Minibinder mutations at a strand-and-loop surface of a PaaI family thioesterase

A binder at this site has to fit helices against strands and loops where nonpolar side chains, exposed backbone groups and charges of both signs lie close together. Any polar group it covers gives up contact with water, so shape and chemistry must be matched at once. The target is a PaaI family thioesterase from an unclassified Terriglobus, and the binder is a 65-residue minibinder. All structures here, and all effects judged at their interfaces, are computed rather than measured.

Target sequence: MAVLAASAQNVLTKSPGCYVCGPKNPAGLGIHFGHTAPFTAEARTIARREHEGWNGILHGGITFTLMDEAFGWCLHFEGIQAVTAKVETRFLRPVPTDSVLCVRAWVTQDRGRVVYASAEVTSGDRETVFAEATATMMRARSGVENKR

Starting binder: QDPMTEQSRRRIEEIERLARELKEELGSPVKAEFALNFANIARRRPRNAEIALRAAQELVREARQ

Modelled complex:
């Protein structure tokens, strides 16, 4: 039997060139996510003028990208590798460029193969909610546990 | 058209000092990393240095609560 459990590697790895968090992507957002509570990820950043859609307003796609990355991180900090299968997003208020943002995501339910999570983008003081989202995340199989 | 000024440079240095305070004195290594990230933002965009410094100061206030 060629079971390589002790030497198996996860099939998903964080890239140093990741658009959102990669330290080696000069075109990227350069955002650092922290593990602020169990099953929770947070980042603090400043909305970049270069990412505006309407004049002075952050492009909604960037706002979405922040939450999508946060979904990945809230699982990654727990050792869970997952990909986003579905996201429902509500854009509640325009995000001014050159403002401080807080991005958070947290797991709401772990069903094994499927994990549900929520996220929000707020002002730095969390008084204004700019956007919120829910996600269905699909847990990737570990190579260690792949047995057929 | 976003040159690094002496004032922006001083603000970045202060953010880095606050990050050390967060880690070494306030026991807040996660917030210290957030502060270092604000310093990096300010290096890339010196016009954001004042906003970045205020955000780092807020991290310190949060850590003291």
């Amino acid at each position: 039997m060629a079971v390589l459990a002790a030497s198996a590697q996860n099939v998903l790895t964080k890239s140093p060139g990741c658009y959102v968090c990669g330290p080696k992507n000069p075109a990227g957002l350069g955002i650092h996510f922290g593990h602020t509570a169990p099953f929770t990820a947070e980042a603090r950043t400043i909305a970049r003028r270069e990412h505006e859609g309407w004049n002075g307003i952050l492009h909604g796609g960037i706002t979405f990208t922040l939450m999508d990355e946060a979904f990945g991180w809230c699982l990654h900090f727990e050792g869970i590798q997952a990909v986003t299968a579905k996201v429902e997003t509500r854009f509640l208020r325009p995000v001014p460029t050159d403002s401080v943002l807080c991005v958070r995501a947290w797991v709401t339910q772990d069903r094994g193969r499927v994990v549900y999570a929520s996220a929000e983008v707020t002002s730095g003081d969390r008084e204004t909610v700019f956007a919120e989202a829910t996600a269905t995340m699909m847990r990737a199989r570990s190579g260690v546990e792949n047995k057929r | 058209q976003d040159p690094m000024t002496e004032q922006s440079r001083r603000r970045i240095e202060e953010i880095e000092r606050l990050a050390r305070e967060l880690k070494e004195e306030l026991g807040s290594p996660v917030k210290a990393e957030f502060a270092l990230n604000f310093a990096n933002i300010a290096r890339r965009r010196p016009r954001n240095a004042e906003i970045a410094l205020r955000a780092a100061q807020e991290l310190v206030r949060e850590a003291r609560q």

At the start, the binder's second helix lays Phe34, Phe38 and Ile41 across the target strand running from Glu42 to Ile46. Its third helix reaches target Ile46, Asp98 and Val100, and forms salt bridges with target Arg44 and Glu50. Mutations are always in the binder, and each mutant is made from and compared with the baseline, the best design so far.

Given Arg47Tyr/Ile51Val, predicted binding to the target rises. Both positions lie in the third helix. Arg47 forms a salt bridge with target Glu50, whereas tyrosine hydrogen-bonds to it and rests against target Arg49, a neighbour that may suit a neutral ring better than another positive charge. Valine keeps the contact with target Ile46 but no longer reaches Asp98. Neither mutation can be credited alone, and both enter the baseline.

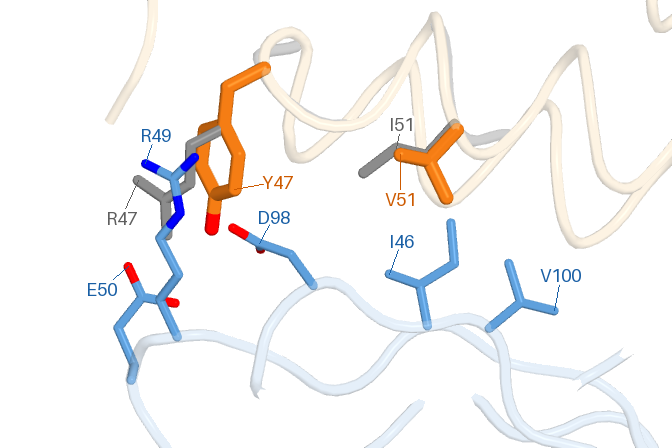
Arg47Tyr/Ile51Val, with old side chains in gray, new ones in orange, and target Ile46, Arg49, Glu50 and Asp98 in blue. Each close-up shows one of several predicted models, with close polar atoms joined by dashes; some don't hold up in repeat predictions, and the text doesn't count them.

Carrying Phe34Tyr/Tyr47Phe/Leu59Val, the modelled complex appears far less stable than the baseline. Tyr34 gains a hydrogen bond to the backbone of target Glu42 but loses touch with target Gly34 and Thr36. Phe47 has no hydroxyl to offer target Glu50, while position 59 only grazes target Arg44 with either side chain. The added hydroxyl, the removed one or both may be responsible.

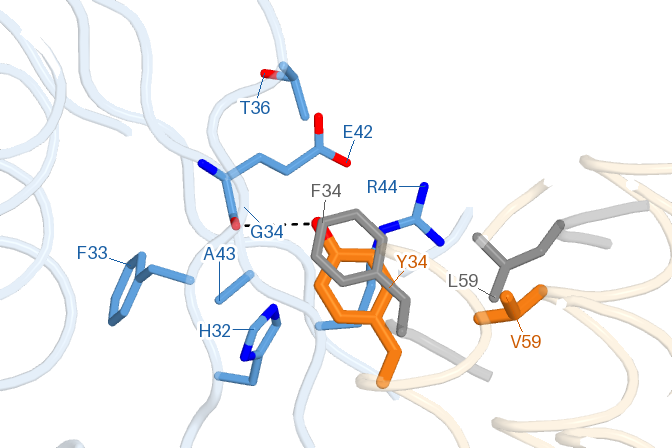
Phe34Tyr/Leu59Val beside target His32, Gly34, Thr36, Glu42 and Arg44.

In the presence of Pro3Glu/Asn37His/Asn48Leu, predicted binding appears enhanced. In the second helix, Asn37 leans on target His32, whereas histidine fits against target Ile31 and Thr45 and hydrogen-bonds to Thr45 and the Gly30 backbone. In the third helix, Leu48 trades a hydrogen bond with target Asp98 for packing and offers target Ile46 a nonpolar partner. Loop position 3 makes no lasting contact, so the gain probably comes from the other mutations. All three are carried forward.

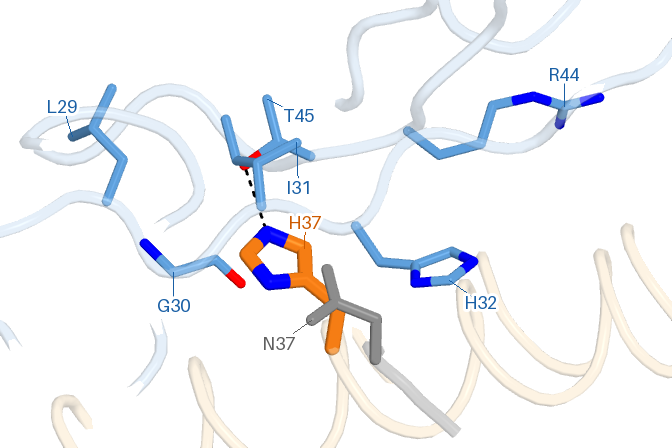
Asn37His among target Gly30, Ile31, His32 and Thr45.

The His37Phe mutant's predicted affinity decreases sharply. Phenylalanine occupies the same spot, against target Gly30, Ile31 and Thr45, but cannot make histidine's hydrogen bonds. Binder Arg44 also lets go of the backbone of target Pro26. A ring alone seems insufficient here, probably because it covers polar groups without satisfying them.

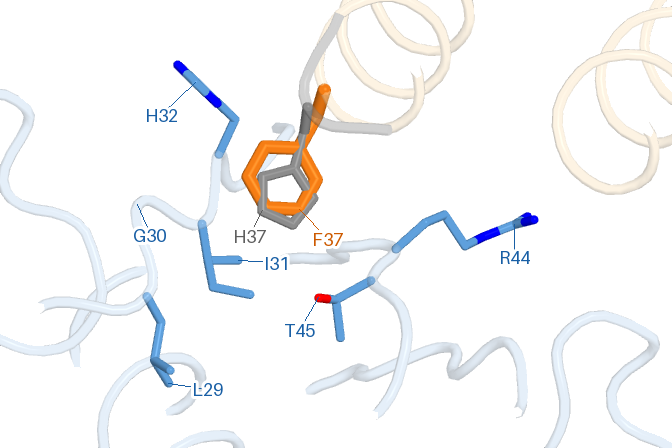
His37Phe among target Gly30, Ile31 and Thr45.

Given Phe34Glu/Ile41Val/Arg45Leu, computed binding drops steeply. The mutant cannot be placed reliably on the target, so its contacts are unknown. It gives up the ring lying on target His32 and Glu42 to Arg44, shortens a side chain touching target Thr45, Ile46 and Arg48, and removes the binder loop's salt bridge to target Glu50. Any of these could matter.

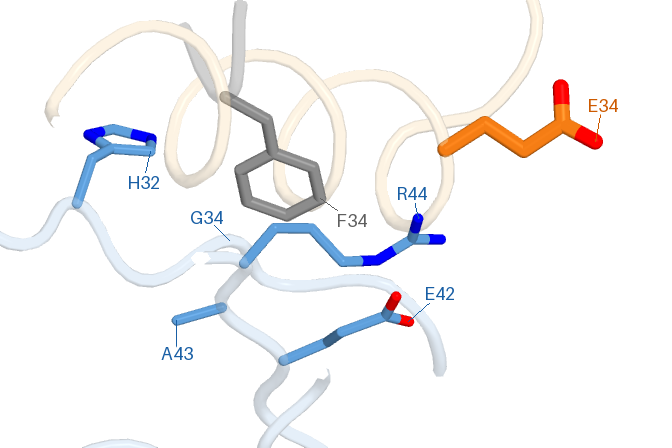
Phe34Glu, laid onto the earlier design's pose, with target His32, Glu42, Ala43 and Arg44.

With Leu48Ile/Ala52Glu, the complex is predicted to be much less stable than the baseline. No dependable binding arrangement emerges. In the baseline, Leu48 sits against target Ile46 and Asp98, and Ala52, a helical turn away, just brushes Ile46. A carboxylate near that nonpolar residue may be costly, as may a beta-branched side chain in the helix.

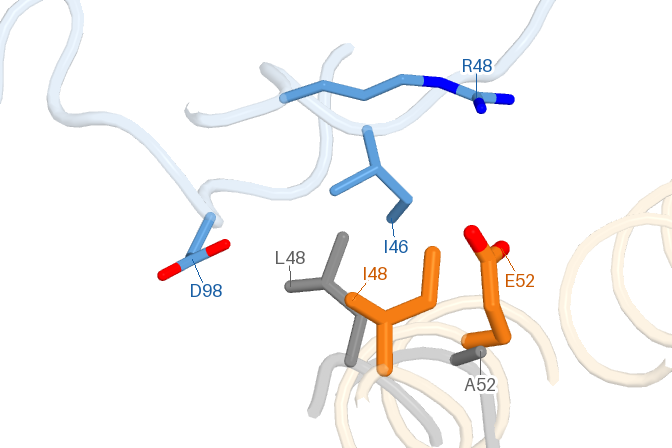
Leu48Ile/Ala52Glu near target Ile46, Arg48 and Asp98.

In the presence of Phe34His/Leu48Asp, modelled binding appears greatly diminished. The binder's placement becomes uncertain, so only the old contacts offer clues. Histidine is a smaller, more polar cover for the target strand around Ala43, and aspartate would put a negative charge beside target Ile46 and the acidic Asp98.

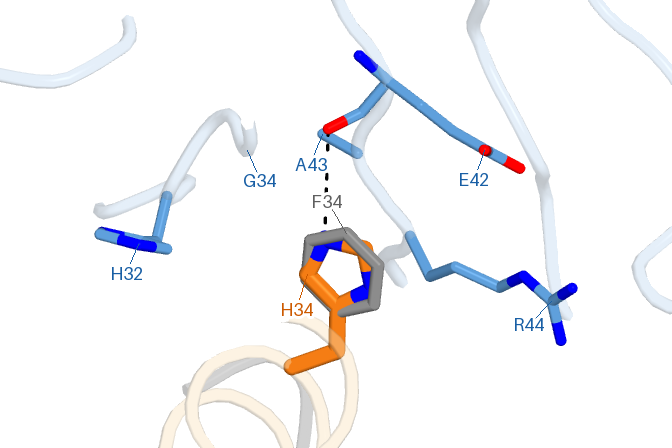
Phe34His near target His32, Glu42, Ala43 and Arg44.

The expected affinity of the Phe38Tyr/Tyr47Leu/Glu62Met mutant decreases greatly. Here too there is no trustworthy model of the complex. The mutations add a hydroxyl to a ring lodged against target Arg44, Thr45, Ile46 and Val100, remove a tyrosine that now hydrogen-bonds to target Asp98 and the Arg49 backbone, and take away the third helix's salt bridge to target Arg44. Their effects cannot be separated.

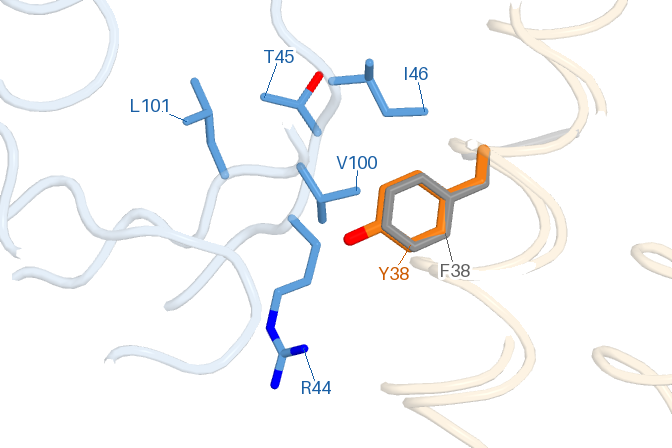
Phe38Tyr, laid onto the earlier design's pose, with target Arg44, Thr45, Ile46 and Val100.

Given Arg44Lys, predicted binding stays about level. Binder Arg44, in the second helix, hydrogen-bonds to the backbone of target Pro26 and lies near the like charge of target Arg48. Lysine loses the bond and keeps the charge, which suggests that this bond contributes little. The baseline retains arginine.

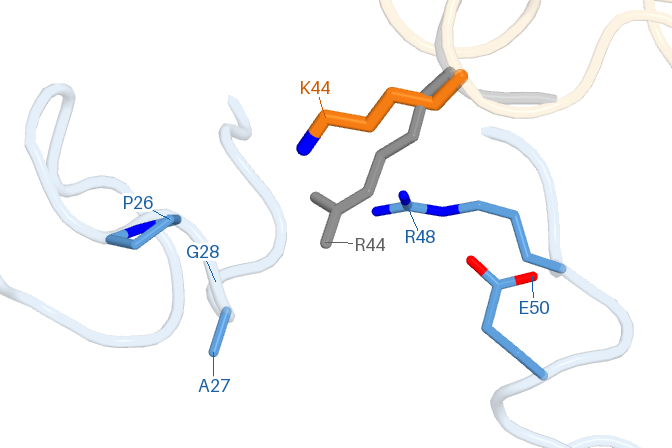
Arg44Lys near target Pro26, Gly28 and Arg48.

Carrying Phe38Val/Arg44Lys, the computed complex appears less stable than the baseline. Phe38 spans target Arg44, Thr45, Ile46 and Val100, but valine reaches only Ile46, and Lys44 has no steady partner. Since Arg44Lys alone changes little, the loss probably comes from the smaller side chain at position 38.

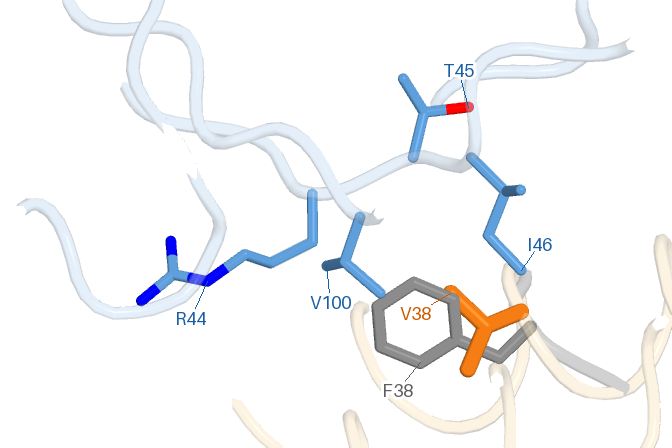
Phe38Val beside target Arg44, Thr45, Ile46 and Val100.

In the presence of Phe34Trp, predicted binding appears enhanced. Tryptophan keeps phenylalanine's contacts with target His32, Glu42, Ala43 and Arg44, extends to Thr36, and hydrogen-bonds to the His32 backbone. The indole seems to suit this surface by combining a broad face with an NH donor. Although binder Phe38 loses touch with target Val100, this mutant becomes the baseline.

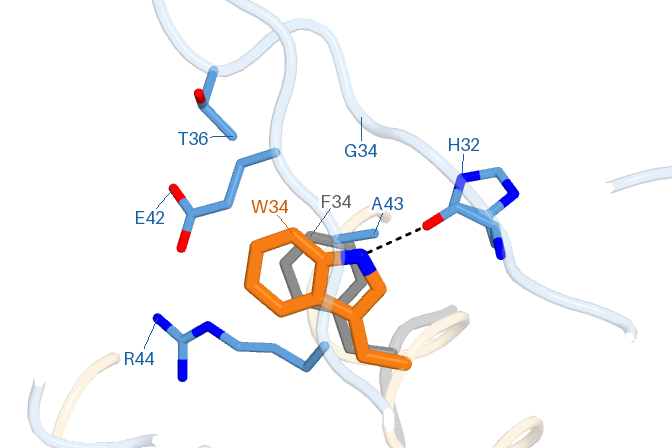
Phe34Trp beside target His32, Thr36, Glu42, Ala43 and Arg44.

The Trp34Glu mutant's computed affinity decreases steeply. Glutamate lies against target Arg44 and forms a salt bridge with it, but the rest of tryptophan's packing and its backbone hydrogen bond disappear. Binder Lys31 also comes near that same positive arginine. An ion pair is apparently a poor substitute for covering the strands.

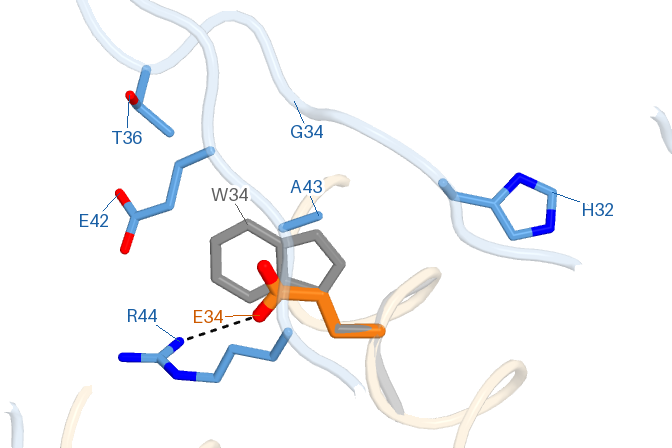
Trp34Glu beside target His32, Thr36, Glu42 and Arg44.

Given Glu33His/His37Tyr, modelled binding drops sharply. Position 33 touches target His32 before and after. Tyr37 preserves histidine's packing and a hydrogen bond to target Thr45, but lacks the bond to the target Gly30 backbone. Binder Val51 and Leu59 also lose their contacts with target Ile46 and Arg44, respectively. The parallel with His37Phe points to position 37, although Glu33His may contribute.

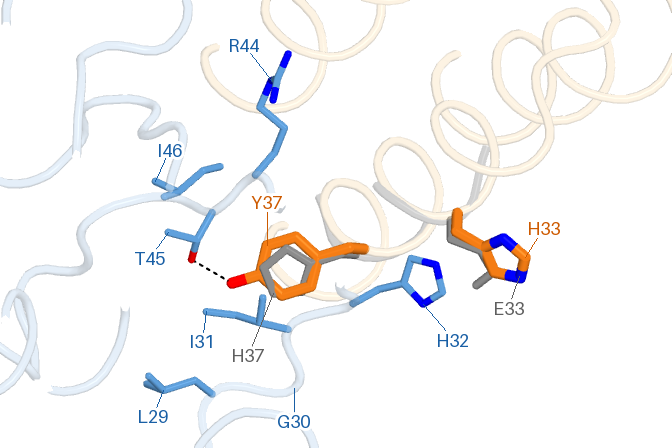
Glu33His/His37Tyr among target Gly30, Ile31, His32 and Thr45.

With Trp34Met, the predicted complex appears less stable than the baseline. Methionine still covers target Glu42, Ala43 and Arg44, but misses His32 and Thr36 and makes no backbone hydrogen bond. The penalty is milder than with glutamate, consistent with a nonpolar chain replacing part of the ring's packing.

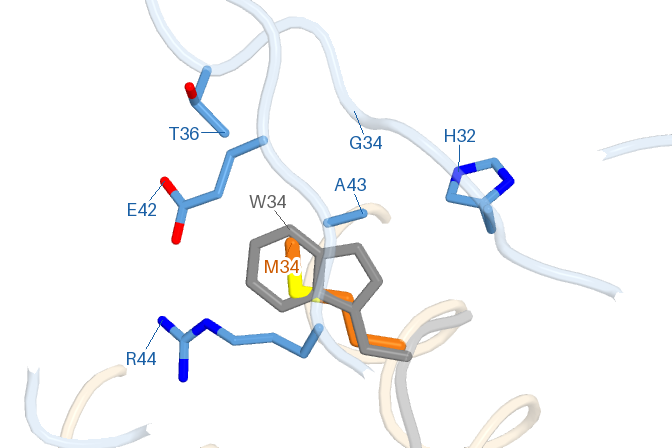
Trp34Met beside target His32, Thr36, Glu42, Ala43 and Arg44.

In the presence of Tyr47Glu/Leu48Phe/Glu62Leu, computed binding appears much diminished. Tyr47 engages target Arg49 and Asp98, whereas glutamate holds neither, perhaps because Asp98 repels it. Leu62 only skims target Arg44, with the salt bridge gone. Phe48 keeps leucine's partners and adds target Arg48, but any benefit from that is outweighed in this combination.

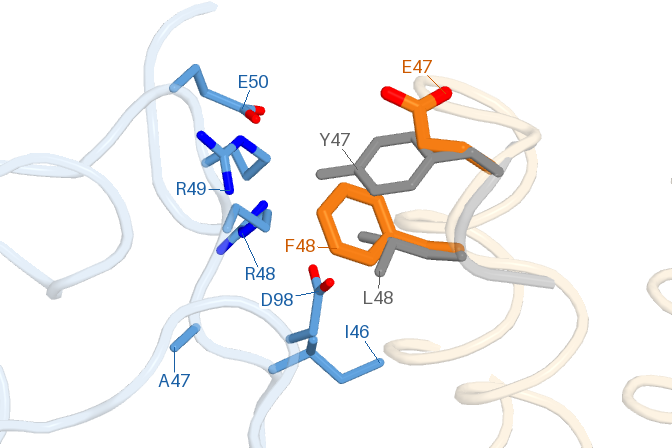
Tyr47Glu/Leu48Phe near target Ile46, Arg48, Arg49 and Asp98.

The Phe38Arg mutant's predicted affinity decreases greatly. The binder has no convincing position on the target. Phenylalanine lies on target Arg44, Thr45 and Ile46, so arginine would plausibly both spoil the nonpolar packing and bring like charges together.

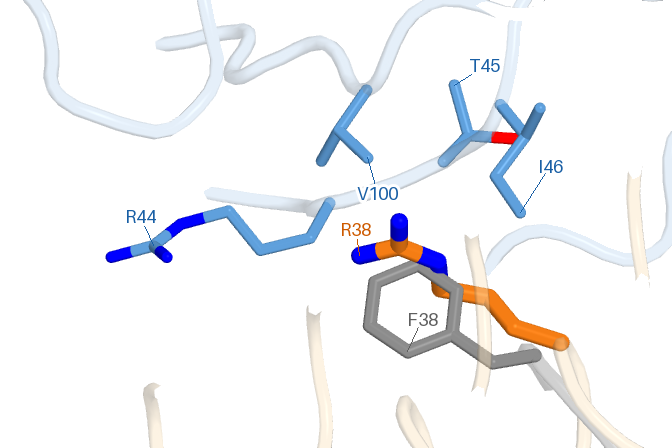
Phe38Arg, laid onto the earlier design's pose, with target Arg44, Thr45 and Ile46.

Given Trp34Phe/Tyr47Arg, expected binding drops. Both mutations restore starting residues. Phenylalanine gives up target Thr36 and the hydrogen bond to the His32 backbone, while Arg47 forms a salt bridge with target Asp98 but sits near the positive target Arg49. Binder Leu48 and Val51 also lose contact with target Ile46. Undoing Phe34Trp could explain the decline by itself, so arginine's share is unclear.

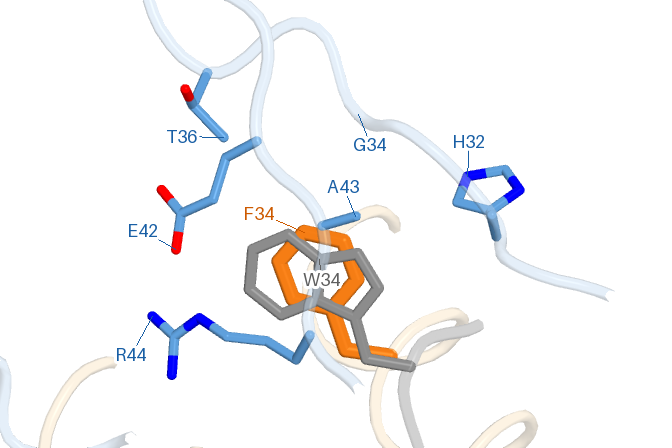
Trp34Phe beside target His32, Thr36, Glu42 and Arg44.

Carrying Trp34Phe/Tyr47Arg/Glu58Gln, the modelled complex appears less stable than the baseline. Phe34 again lacks tryptophan's reach and backbone bond, and Arg47 again pairs with target Asp98 without tyrosine's packing on Arg49. Position 58, in the third helix, has no persistent target contact as either residue, and removing its charge does not rescue the combination.

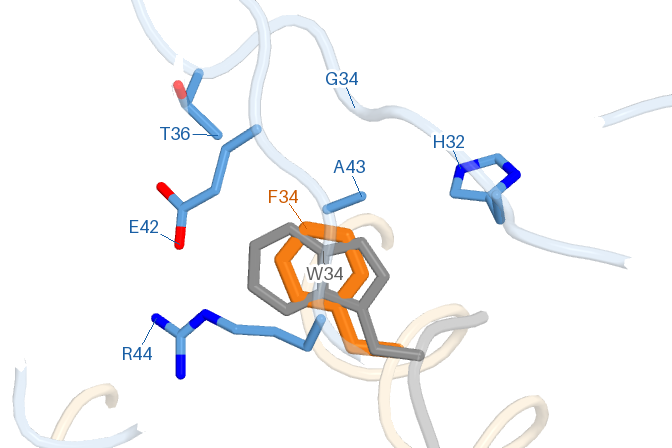
Trp34Phe with target His32, Gly34, Thr36 and Ala43.

The best design overall is Pro3Glu/Phe34Trp/Asn37His/Arg47Tyr/Asn48Leu/Ile51Val. It is predicted to bind far better than the start, and its interface is modelled with confidence.

Final binder: QDEMTEQSRRRIEEIERLARELKEELGSPVKAEWALHFANIARRRPYLAEVALRAAQELVREARQ

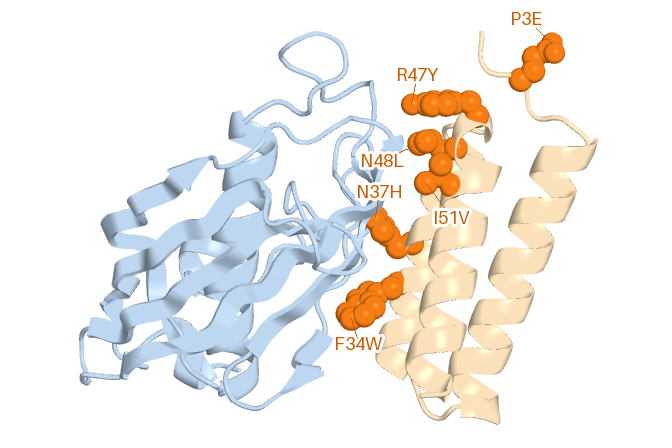
The whole final complex, with the target in pale blue, the binder in pale orange, and side chains that differ from the start as orange spheres.

The predictions favor a binder anchored by positions 34, 37 and 38 of its second helix. Position 34 does best with tryptophan, which covers the target strands and bonds to the backbone of target His32; phenylalanine and methionine do less well. Position 37 favors histidine, a compact polar ring that can bond to both target Gly30 and Thr45. Position 38 favors phenylalanine, spread across target Arg44 to Ile46.

In the third helix, where the evidence comes only from combined mutations, the predictions favor tyrosine at 47 against target Arg49 and Asp98, leucine at 48 and valine at 51 on target Ile46, and glutamate at 62 paired with target Arg44. Binder position 44 tolerates lysine. The changes to avoid are glutamate at 34, arginine or a small side chain at 38, rings at 37 that forfeit the backbone hydrogen bond, and probably acidic residues facing target Ile46 and Asp98.